The starting design is a 120-residue nanobody that sets all three of its CDR loops against a largely helical surface of its target, a lipoprotein.

Target sequence: MKGKILLLLLLMAGCVNATPPSKLNTCAAWMETYQQFHPDDKDTSILLSDFEGELKRLDLFSVDQIENALDLPMMLTAADNSPQTKKDLMYCRGIAQDFVGVSK

Starting nanobody: EVQLVESGGGLVQPGGSLTLSCAASGSIKSIFKMAWYRQAPGKKRELVAEIKVPGSIDYMDSVKGRFTISRDNAKNSVYLQMNSLRAEDTAVYYCAAGHIVRSRDGYDHWGQGTLVTVSS

A model of the two together, with the target as the first chain:
Amino acid sequence: MKGKILLLLLLMAGCVNATPPSKLNTCAAWMETYQQFHPDDKDTSILLSDFEGELKRLDLFSVDQIENALDLPMMLTAADNSPQTKKDLMYCRGIAQDFVGVSK
Amino acid sequence: EVQLVESGGGLVQPGGSLTLSCAASGSIKSIFKMAWYRQAPGKKRELVAEIKVPGSIDYMDSVKGRFTISRDNAKNSVYLQMNSLRAEDTAVYYCAAGHIVRSRDGYDHWGQGTLVTVSS
Repeated sequence: MKGKILLLLLLMAGCVNATPPSKLNTCAAWMETYQQFHPDDKDTSILLSDFEGELKRLDLFSVDQIENALDLPMMLTAADNSPQTKKDLMYCRGIAQDFVGVSK
Repeated sequence: EVQLVESGGGLVQPGGSLTLSCAASGSIKSIFKMAWYRQAPGKKRELVAEIKVPGSIDYMDSVKGRFTISRDNAKNSVYLQMNSLRAEDTAVYYCAAGHIVRSRDGYDHWGQGTLVTVSS
């Protein structure tokens, strides 16, 4: 009975309020770039794992899709330490809140 | 798909100069790093110069001060300005490109090579 309820909730979440794959791929790509220029920020490795884990849970994980979501402006912002860098990081943290509780 | 086309190789006398060019085309928006490698006959391919976003540059020791790598994002091109050329710089020079995720430890895309011969 619990497994059927969990499956139904996952299906309903996937159909109604699931984070779009484009946002998952964009944030995964951005976080990957950010980590390479901020290796001391360990919280982003957890966040990247959260995005990659959600893509894998949905059977949508693809290195090519993550790479294709990245462009030069995003790479420059992720490599920087500007106010825009911090805004983009907080945006992806907010997106992760949409799905972290669902997988538990 | 990424395609890399080198040009600018040729014959030059010791002390001379050449500029190598590499034009990238195809699915290039995720290209994180570009580099020049070289391979002399009977030797291993070796990294000459590398440029990463946002502009982090590294050179092999023997070319520092003589070679300059640069990147023109508008033209999707990378260049190698080679000055004070020596006989030991004779090699086939290869352009390489890598992505942020797939290419963490190396390069995924390679050009066909352009020959540089430094000879009297």

Residues are numbered sequentially along each chain, not by an antibody scheme. The binder's CDR3, from His99 to Arg104, lies across a patch where the target's acidic Glu32, Asp64 and Glu67 mix with nonpolar Val63 and Leu70. CDR1 reaches from the target's Glu67 to Met75 and Phe37, while CDR2 meets its Phe37, Met75, Leu76 and Ala79.

All structures and binding effects here are computed rather than measured, with a model's score judging the interface. Each candidate is made from the best design so far, called the reference, and compared with it.

## Glycine at 102

The binder's Arg102 touches the target's Val63, forms a salt bridge with Asp64 and makes a backbone hydrogen bond to Glu67. What does R102G do?

The candidate is inferior by the score and is set aside. The model cannot place it with confidence, so there are no new contacts to read. Glycine may leave CDR3 too flexible to hold its shape.

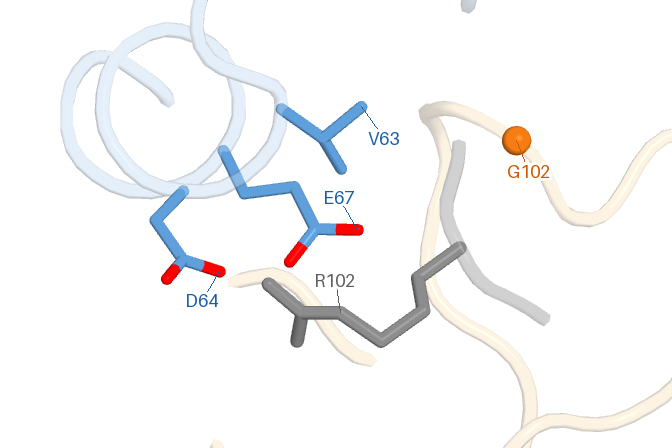
R102G, with the old side chain in gray, the new residue in orange and the target's Val63, Asp64 and Glu67 in blue. Throughout, dashed lines are the polar contacts of just the one model drawn; some don't hold up in repeat predictions, and the text doesn't count them.

## Aspartate at 56

Ser56, in the binder's CDR2, has no consistent contact with the target. Can S56D make a difference?

It can: the candidate is predicted to bind more tightly and becomes the reference. Asp56 rests against the target's Phe37, while the binder's Lys29, Val53 and Asn73 lose contacts. An acid beside an aromatic ring is no obvious advantage, so the contacts leave this gain unexplained.

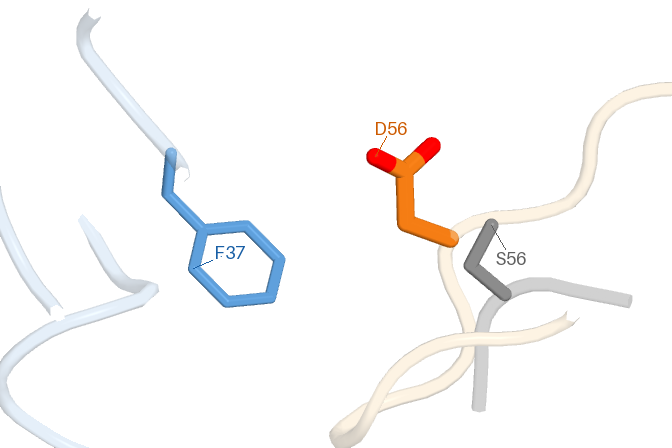
S56D beside the target's Phe37.

## Glycine at 102 with Asp56 present

The binder's Arg102 still engages the target's Val63, Asp64 and Glu67. How does R102G fare in this new background?

Predicted binding is far weaker, and arginine stays. Again no reliable pose emerges, which fits the idea that this loop tolerates glycine's backbone freedom poorly.

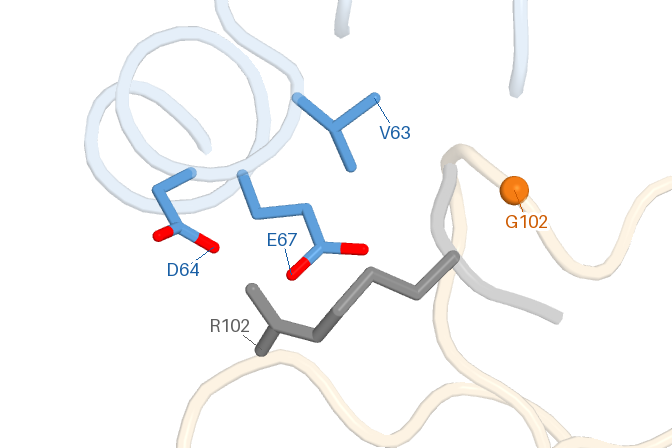
R102G near the target's Val63, Asp64 and Glu67.

## Changes at 30, 54 and 101

The binder's Ser30 touches the target's Glu67, its Pro54 meets Phe37 and Ala79, and its Val101 lies against Val63, Ile66 and Glu67. What follows from S30V, P54N and V101Y, a change in each CDR?

This candidate is superior by the score, and all three changes carry forward. Val30 now sits against the target's Asp71, Leu72 and Met75, and Asn54 keeps proline's partners. Tyr101 extends to the target's Glu32 and Phe61 and hydrogen-bonds to Glu52. Added nonpolar contact may help, but this comparison cannot credit any single change.

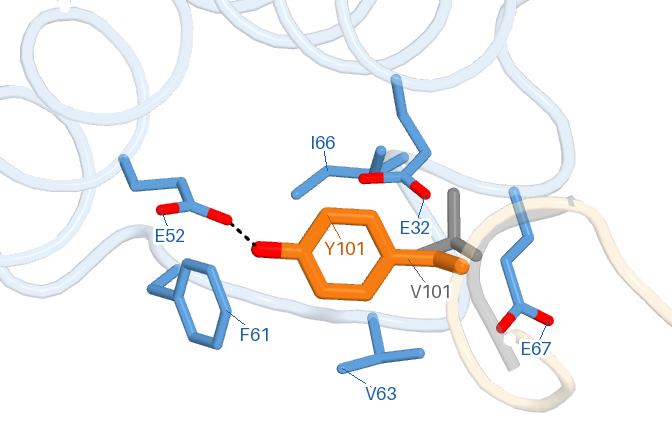
V101Y among the target's Glu32, Glu52, Phe61, Val63, Ile66 and Glu67.

## Leucine at 53

In CDR2, the binder's Val53 leans on the target's Met75. What happens when V53L lengthens it?

The candidate is predicted to bind more weakly, so valine remains. Leu53 reaches the target's Leu76 as well as Met75, but the binder's Arg104 loses a salt bridge to Glu52 and its Ile100 leaves Glu67. Extra bulk in CDR2 may shift the nanobody at CDR3's expense.

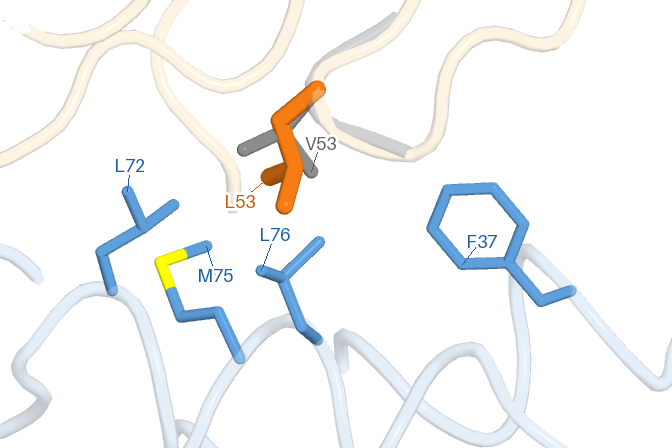
V53L with the target's Phe37, Leu72, Met75 and Leu76.

## Tyrosine at 30

The binder's Val30, in CDR1, nestles against the target's Asp71, Leu72 and Met75. How does this site respond to V30Y?

By the score the candidate is far inferior, and the reference holds. Tyr30 lies instead by the target's Glu67 and hydrogen-bonds to Asn68, while the binder's Lys29 loses Leu70 and Asp71. The ring is probably too large for valine's place, and a new hydrogen bond does not appear to compensate.

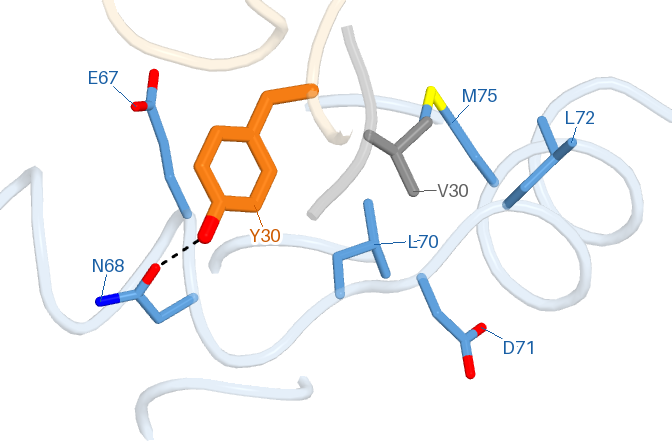
V30Y with the target's Glu67, Asn68, Asp71, Leu72 and Met75.

## Alanine at 30

What if V30A shrinks the same binder side chain, which touches the target's Asp71, Leu72 and Met75?

Weaker binding is predicted, and Val30 is kept. Ala30 contacts only the target's Glu67, and CDR3 loses some contacts too. A methyl group seems too short to reach the nonpolar surface that valine covers.

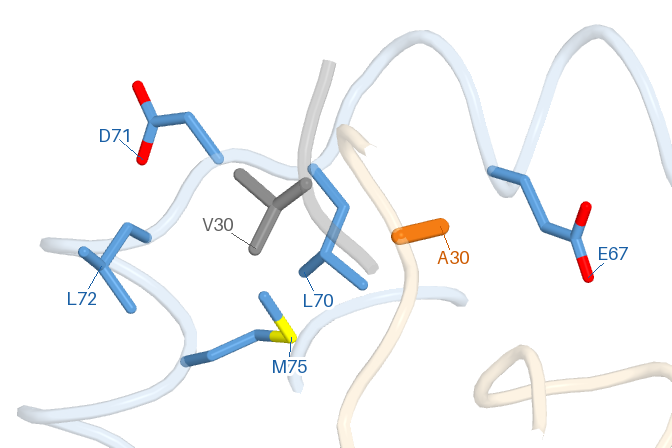
V30A with the target's Glu67, Asp71, Leu72 and Met75.

## Valine at 101

The binder's Tyr101 spreads over the target's Glu32, Phe61, Val63, Ile66 and Glu67 and hydrogen-bonds to Glu52. What comes of restoring the original residue with Y101V?

The two designs are about level by the score, and the reference keeps tyrosine. Val101 still touches the target's Glu32, Val63 and Glu67, with a backbone hydrogen bond to the last. Tyrosine's extra reach apparently adds little, so the earlier gain more likely comes from S30V, P54N or both.

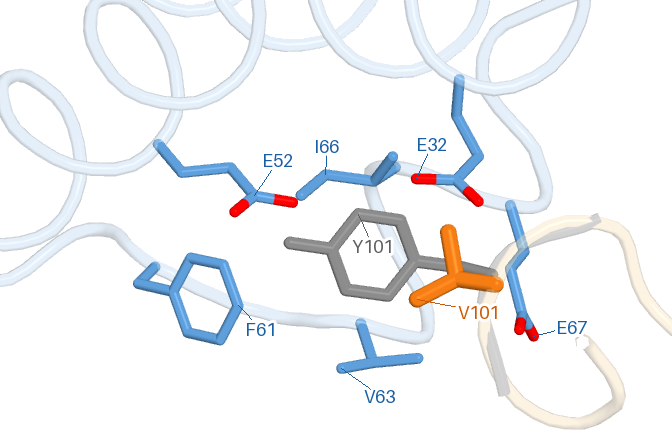
Y101V among the target's Glu32, Glu52, Phe61, Val63, Ile66 and Glu67.

## Lysine at 100

Ile100, in the binder's CDR3, contacts the target's Glu32, Glu67 and Met75 and makes a backbone hydrogen bond to Gln36. With acids so close, what does I100K bring?

It brings much weaker predicted binding and is dropped. Lys100 only grazes the target's Glu67, the Gln36 bond is gone, and CDR1 loses contacts. The site probably needs nonpolar bulk: nearby acids do not guarantee a lysine a salt bridge.

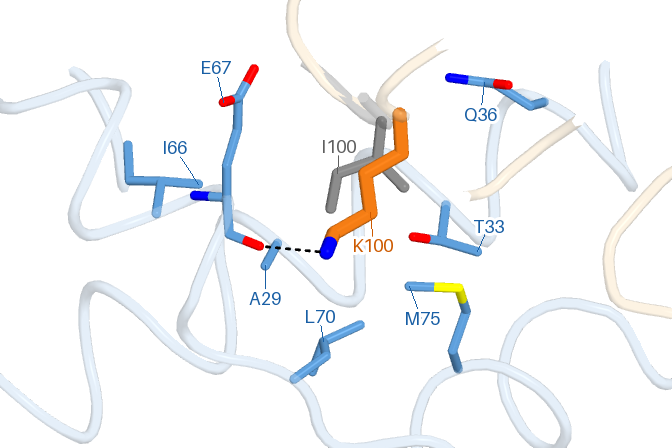
I100K with the target's Thr33, Gln36, Glu67 and Met75.

## Changes at 53, 56 and 100

The binder's Val53 touches the target's Met75, its Asp56 now only brushes Phe37, and its Ile100 meets Glu32, Gln36, Glu67 and Met75. How do V53L, D56N and I100T work together?

The combination is far inferior by the score, and none of it is kept. Leu53 meets the target's Leu72 and Met75, Asn56 skims Phe37, and Thr100 touches Glu32 and Thr33 without the Gln36 bond. V53L is unfavorable alone, and a smaller, more polar residue at 100 may add to the cost.

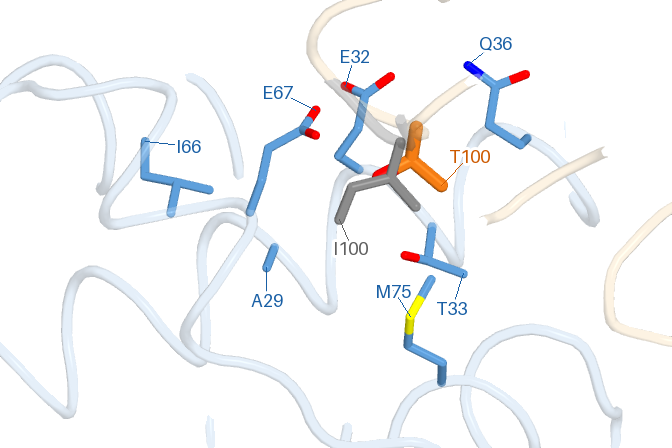
I100T with the target's Glu32, Thr33, Gln36, Glu67 and Met75.

## Changes at 29, 30 and 102

The binder's Lys29 and Val30 cover the target's Leu70, Asp71, Leu72 and Met75, while its Arg102 forms salt bridges with Asp64 and Glu67. Where do K29F, V30R and R102G lead?

This candidate is predicted to bind far more weakly, leaving the reference in place. Its pose is too uncertain to interpret. Glycine at 102 could be enough to explain the result, though the CDR1 changes may contribute.

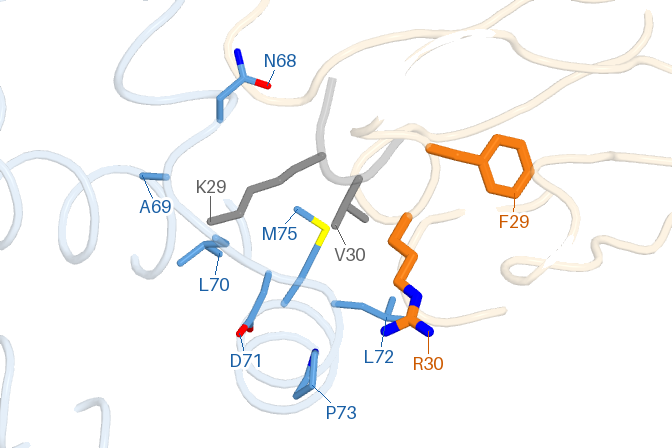
V30R and K29F, laid onto the reference's pose, near the target's Leu70, Asp71, Leu72 and Met75.

## Histidine at 102

Besides its salt bridges to the target's Asp64 and Glu67, the binder's Arg102 touches Val63 and has a backbone hydrogen bond to Glu67. What should we expect from R102H?

The candidate proves superior by the score and is the new reference. His102 makes only glancing contact with the target's Val63 and Glu67. Meanwhile the binder's Lys29 leaves Leu70 and Asp71 for Glu67 and a salt bridge with Asp64. Perhaps histidine supports the loop better than glycine while making room for lysine to pair with these acids.

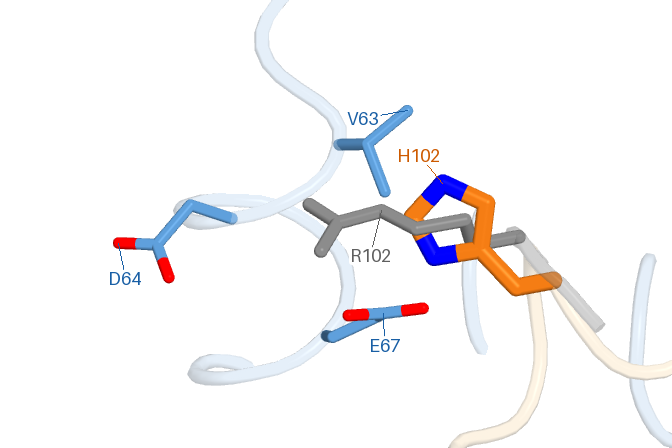
R102H beside the target's Val63, Asp64 and Glu67.

## Changes at 99, 100 and 101

In CDR3, the binder's His99 touches the target's Glu67, its Ile100 meets Glu32, Thr33 and Gln36, and its Tyr101 spans Glu32, Glu52, Val63, Ile66 and Glu67. What do H99R, I100V and Y101V produce?

Binding is predicted to be weaker, so the reference stands. Arg99 gains a salt bridge to the target's Asp64 just as the binder's Lys29 loses its own. Both valines make backbone hydrogen bonds to the target's Glu67, but neither reaches Gln36 or Glu52. Arginine may merely displace lysine, although the separate effects are unresolved.

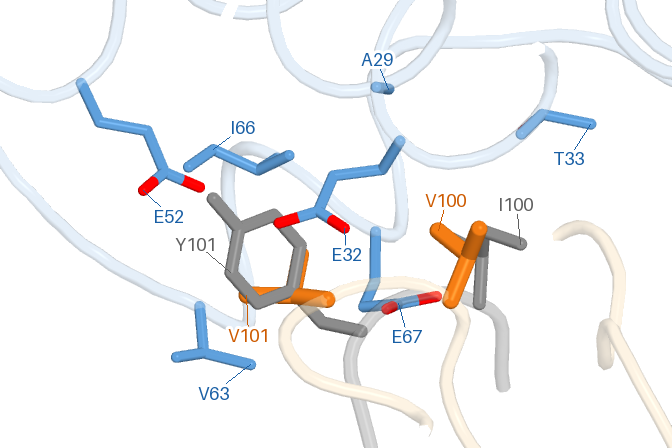
Y101V and I100V with the target's Glu32, Thr33, Glu52, Val63, Ile66 and Glu67.

## Phenylalanine at 30

The binder's Val30 still lies against the target's Asp71, Leu72 and Met75. How does V30F, a ring without a hydroxyl, compare?

It is far inferior by the score and is discarded. Phe30 retains only the target's Met75, and the binder's Lys29 loses its salt bridge to Asp64. Since both aromatic residues fare badly, size is a likelier problem than polarity.

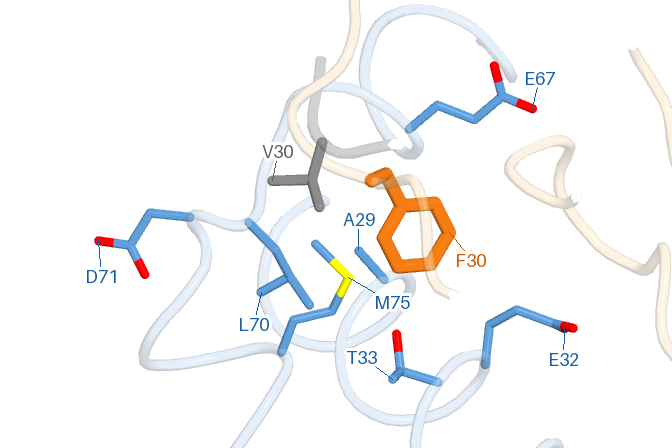
V30F with the target's Glu67, Leu70, Asp71 and Met75.

## Tryptophan at 53

The binder's Val53 now touches the target's Met75 and Leu76. What does V53W do on this nonpolar patch?

Much weaker binding is predicted, and valine stays. Trp53 adds the target's Leu72 to those partners, but the binder's Val30 loses that same residue. As with leucine, a larger side chain seems to disturb how another loop sits.

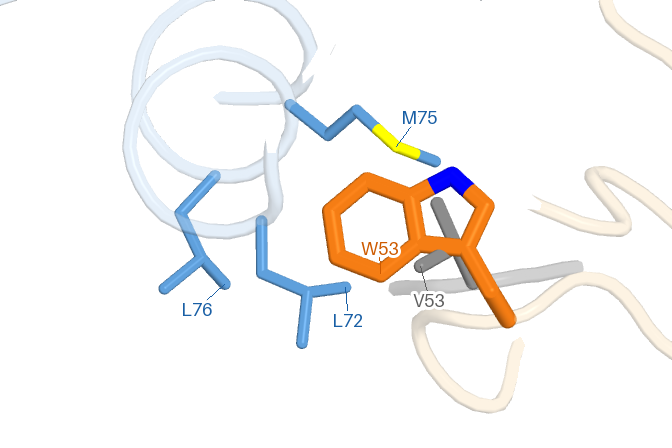
V53W against the target's Leu72, Met75 and Leu76.

## Changes at 29, 30 and 101

The binder's Lys29 pairs with the target's Asp64 and Glu67, its Val30 meets Asp71, Leu72 and Met75, and its Tyr101 covers the surface around Val63. How do K29S, V30Y and Y101V turn out?

The score rates this candidate far inferior, and it is not adopted. The model finds no dependable placement for it. V30Y, costly alone in an earlier reference, is a plausible cause, and removing lysine's charge may compound it.

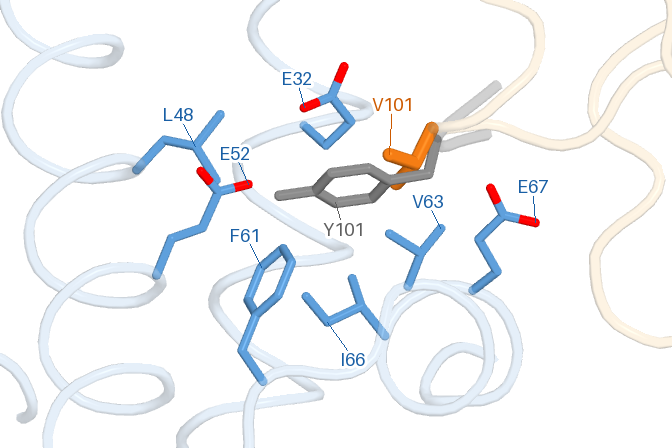
Y101V with the target's Glu32, Glu52, Val63, Ile66 and Glu67.

## Asparagine at 101

The binder's Tyr101 contacts the target's Glu32, Val63 and Ile66 and hydrogen-bonds to Glu52 and Glu67. What is the effect of Y101N?

The candidate is predicted to bind more weakly, so tyrosine is retained. Asn101 touches only the target's Val63 and Glu67 and makes neither hydrogen bond. Given that valine roughly matches tyrosine in an earlier reference, nonpolar character probably matters more here than length.

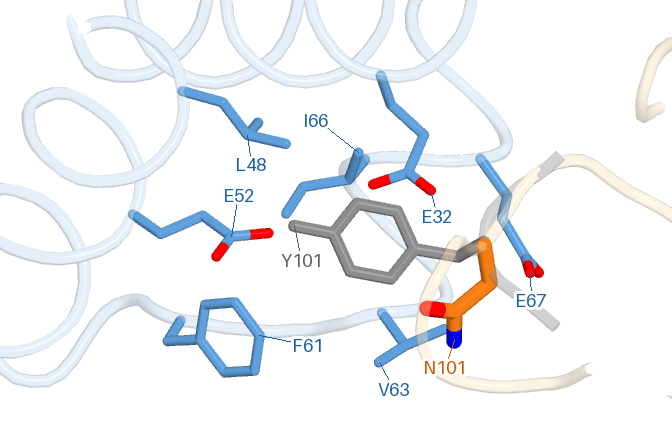
Y101N with the target's Glu32, Glu52, Val63, Ile66 and Glu67.

## What the target asks of a binder

The best design overall is the R102H candidate, which also carries S30V, P54N, S56D and V101Y. It is far superior to the start by the score, and its interface is predicted with moderate confidence.

Final nanobody: EVQLVESGGGLVQPGGSLTLSCAASGSIKVIFKMAWYRQAPGKKRELVAEIKVNGDIDYMDSVKGRFTISRDNAKNSVYLQMNSLRAEDTAVYYCAAGHIYHSRDGYDHWGQGTLVTVSS

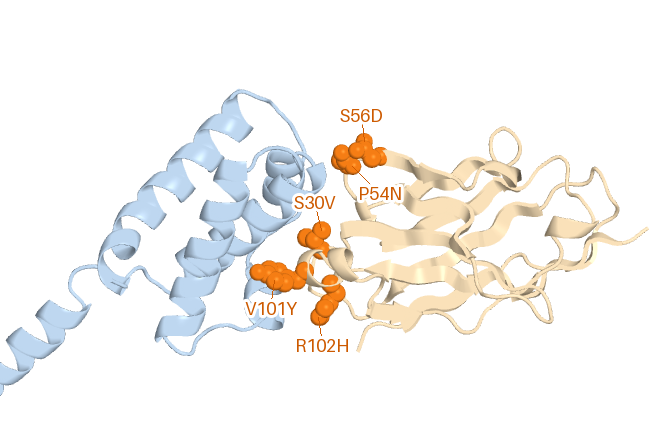
The final complex, with the target in pale blue, the binder in pale orange and the side chains that differ from the start as orange spheres.

Against the target's Leu72, Met75 and Leu76, the predictions favor compact nonpolar side chains, with valine at binder positions 30 and 53. Nearby, the binder's Phe32, Lys52 and Asn54 meet the target's Phe37, though none is tested alone. Aspartate is favored over serine at binder position 56 for reasons that remain unclear.

In CDR3, the predictions favor isoleucine at 100, beside the target's Glu32, Thr33 and Gln36, and a residue with nonpolar surface, tyrosine or valine, at 101. They prefer histidine to arginine at 102. In that arrangement the binder's Lys29 supplies positive charge to the target's Asp64 and Glu67, and its Arg104 pairs with the target's Glu32.

The modelled results argue against glycine at binder position 102, aromatic rings or alanine at 30, leucine or tryptophan at 53, lysine at 100 and asparagine at 101. They also discourage judging a change by its own contacts alone, because a gain in one loop often comes with a loss in another.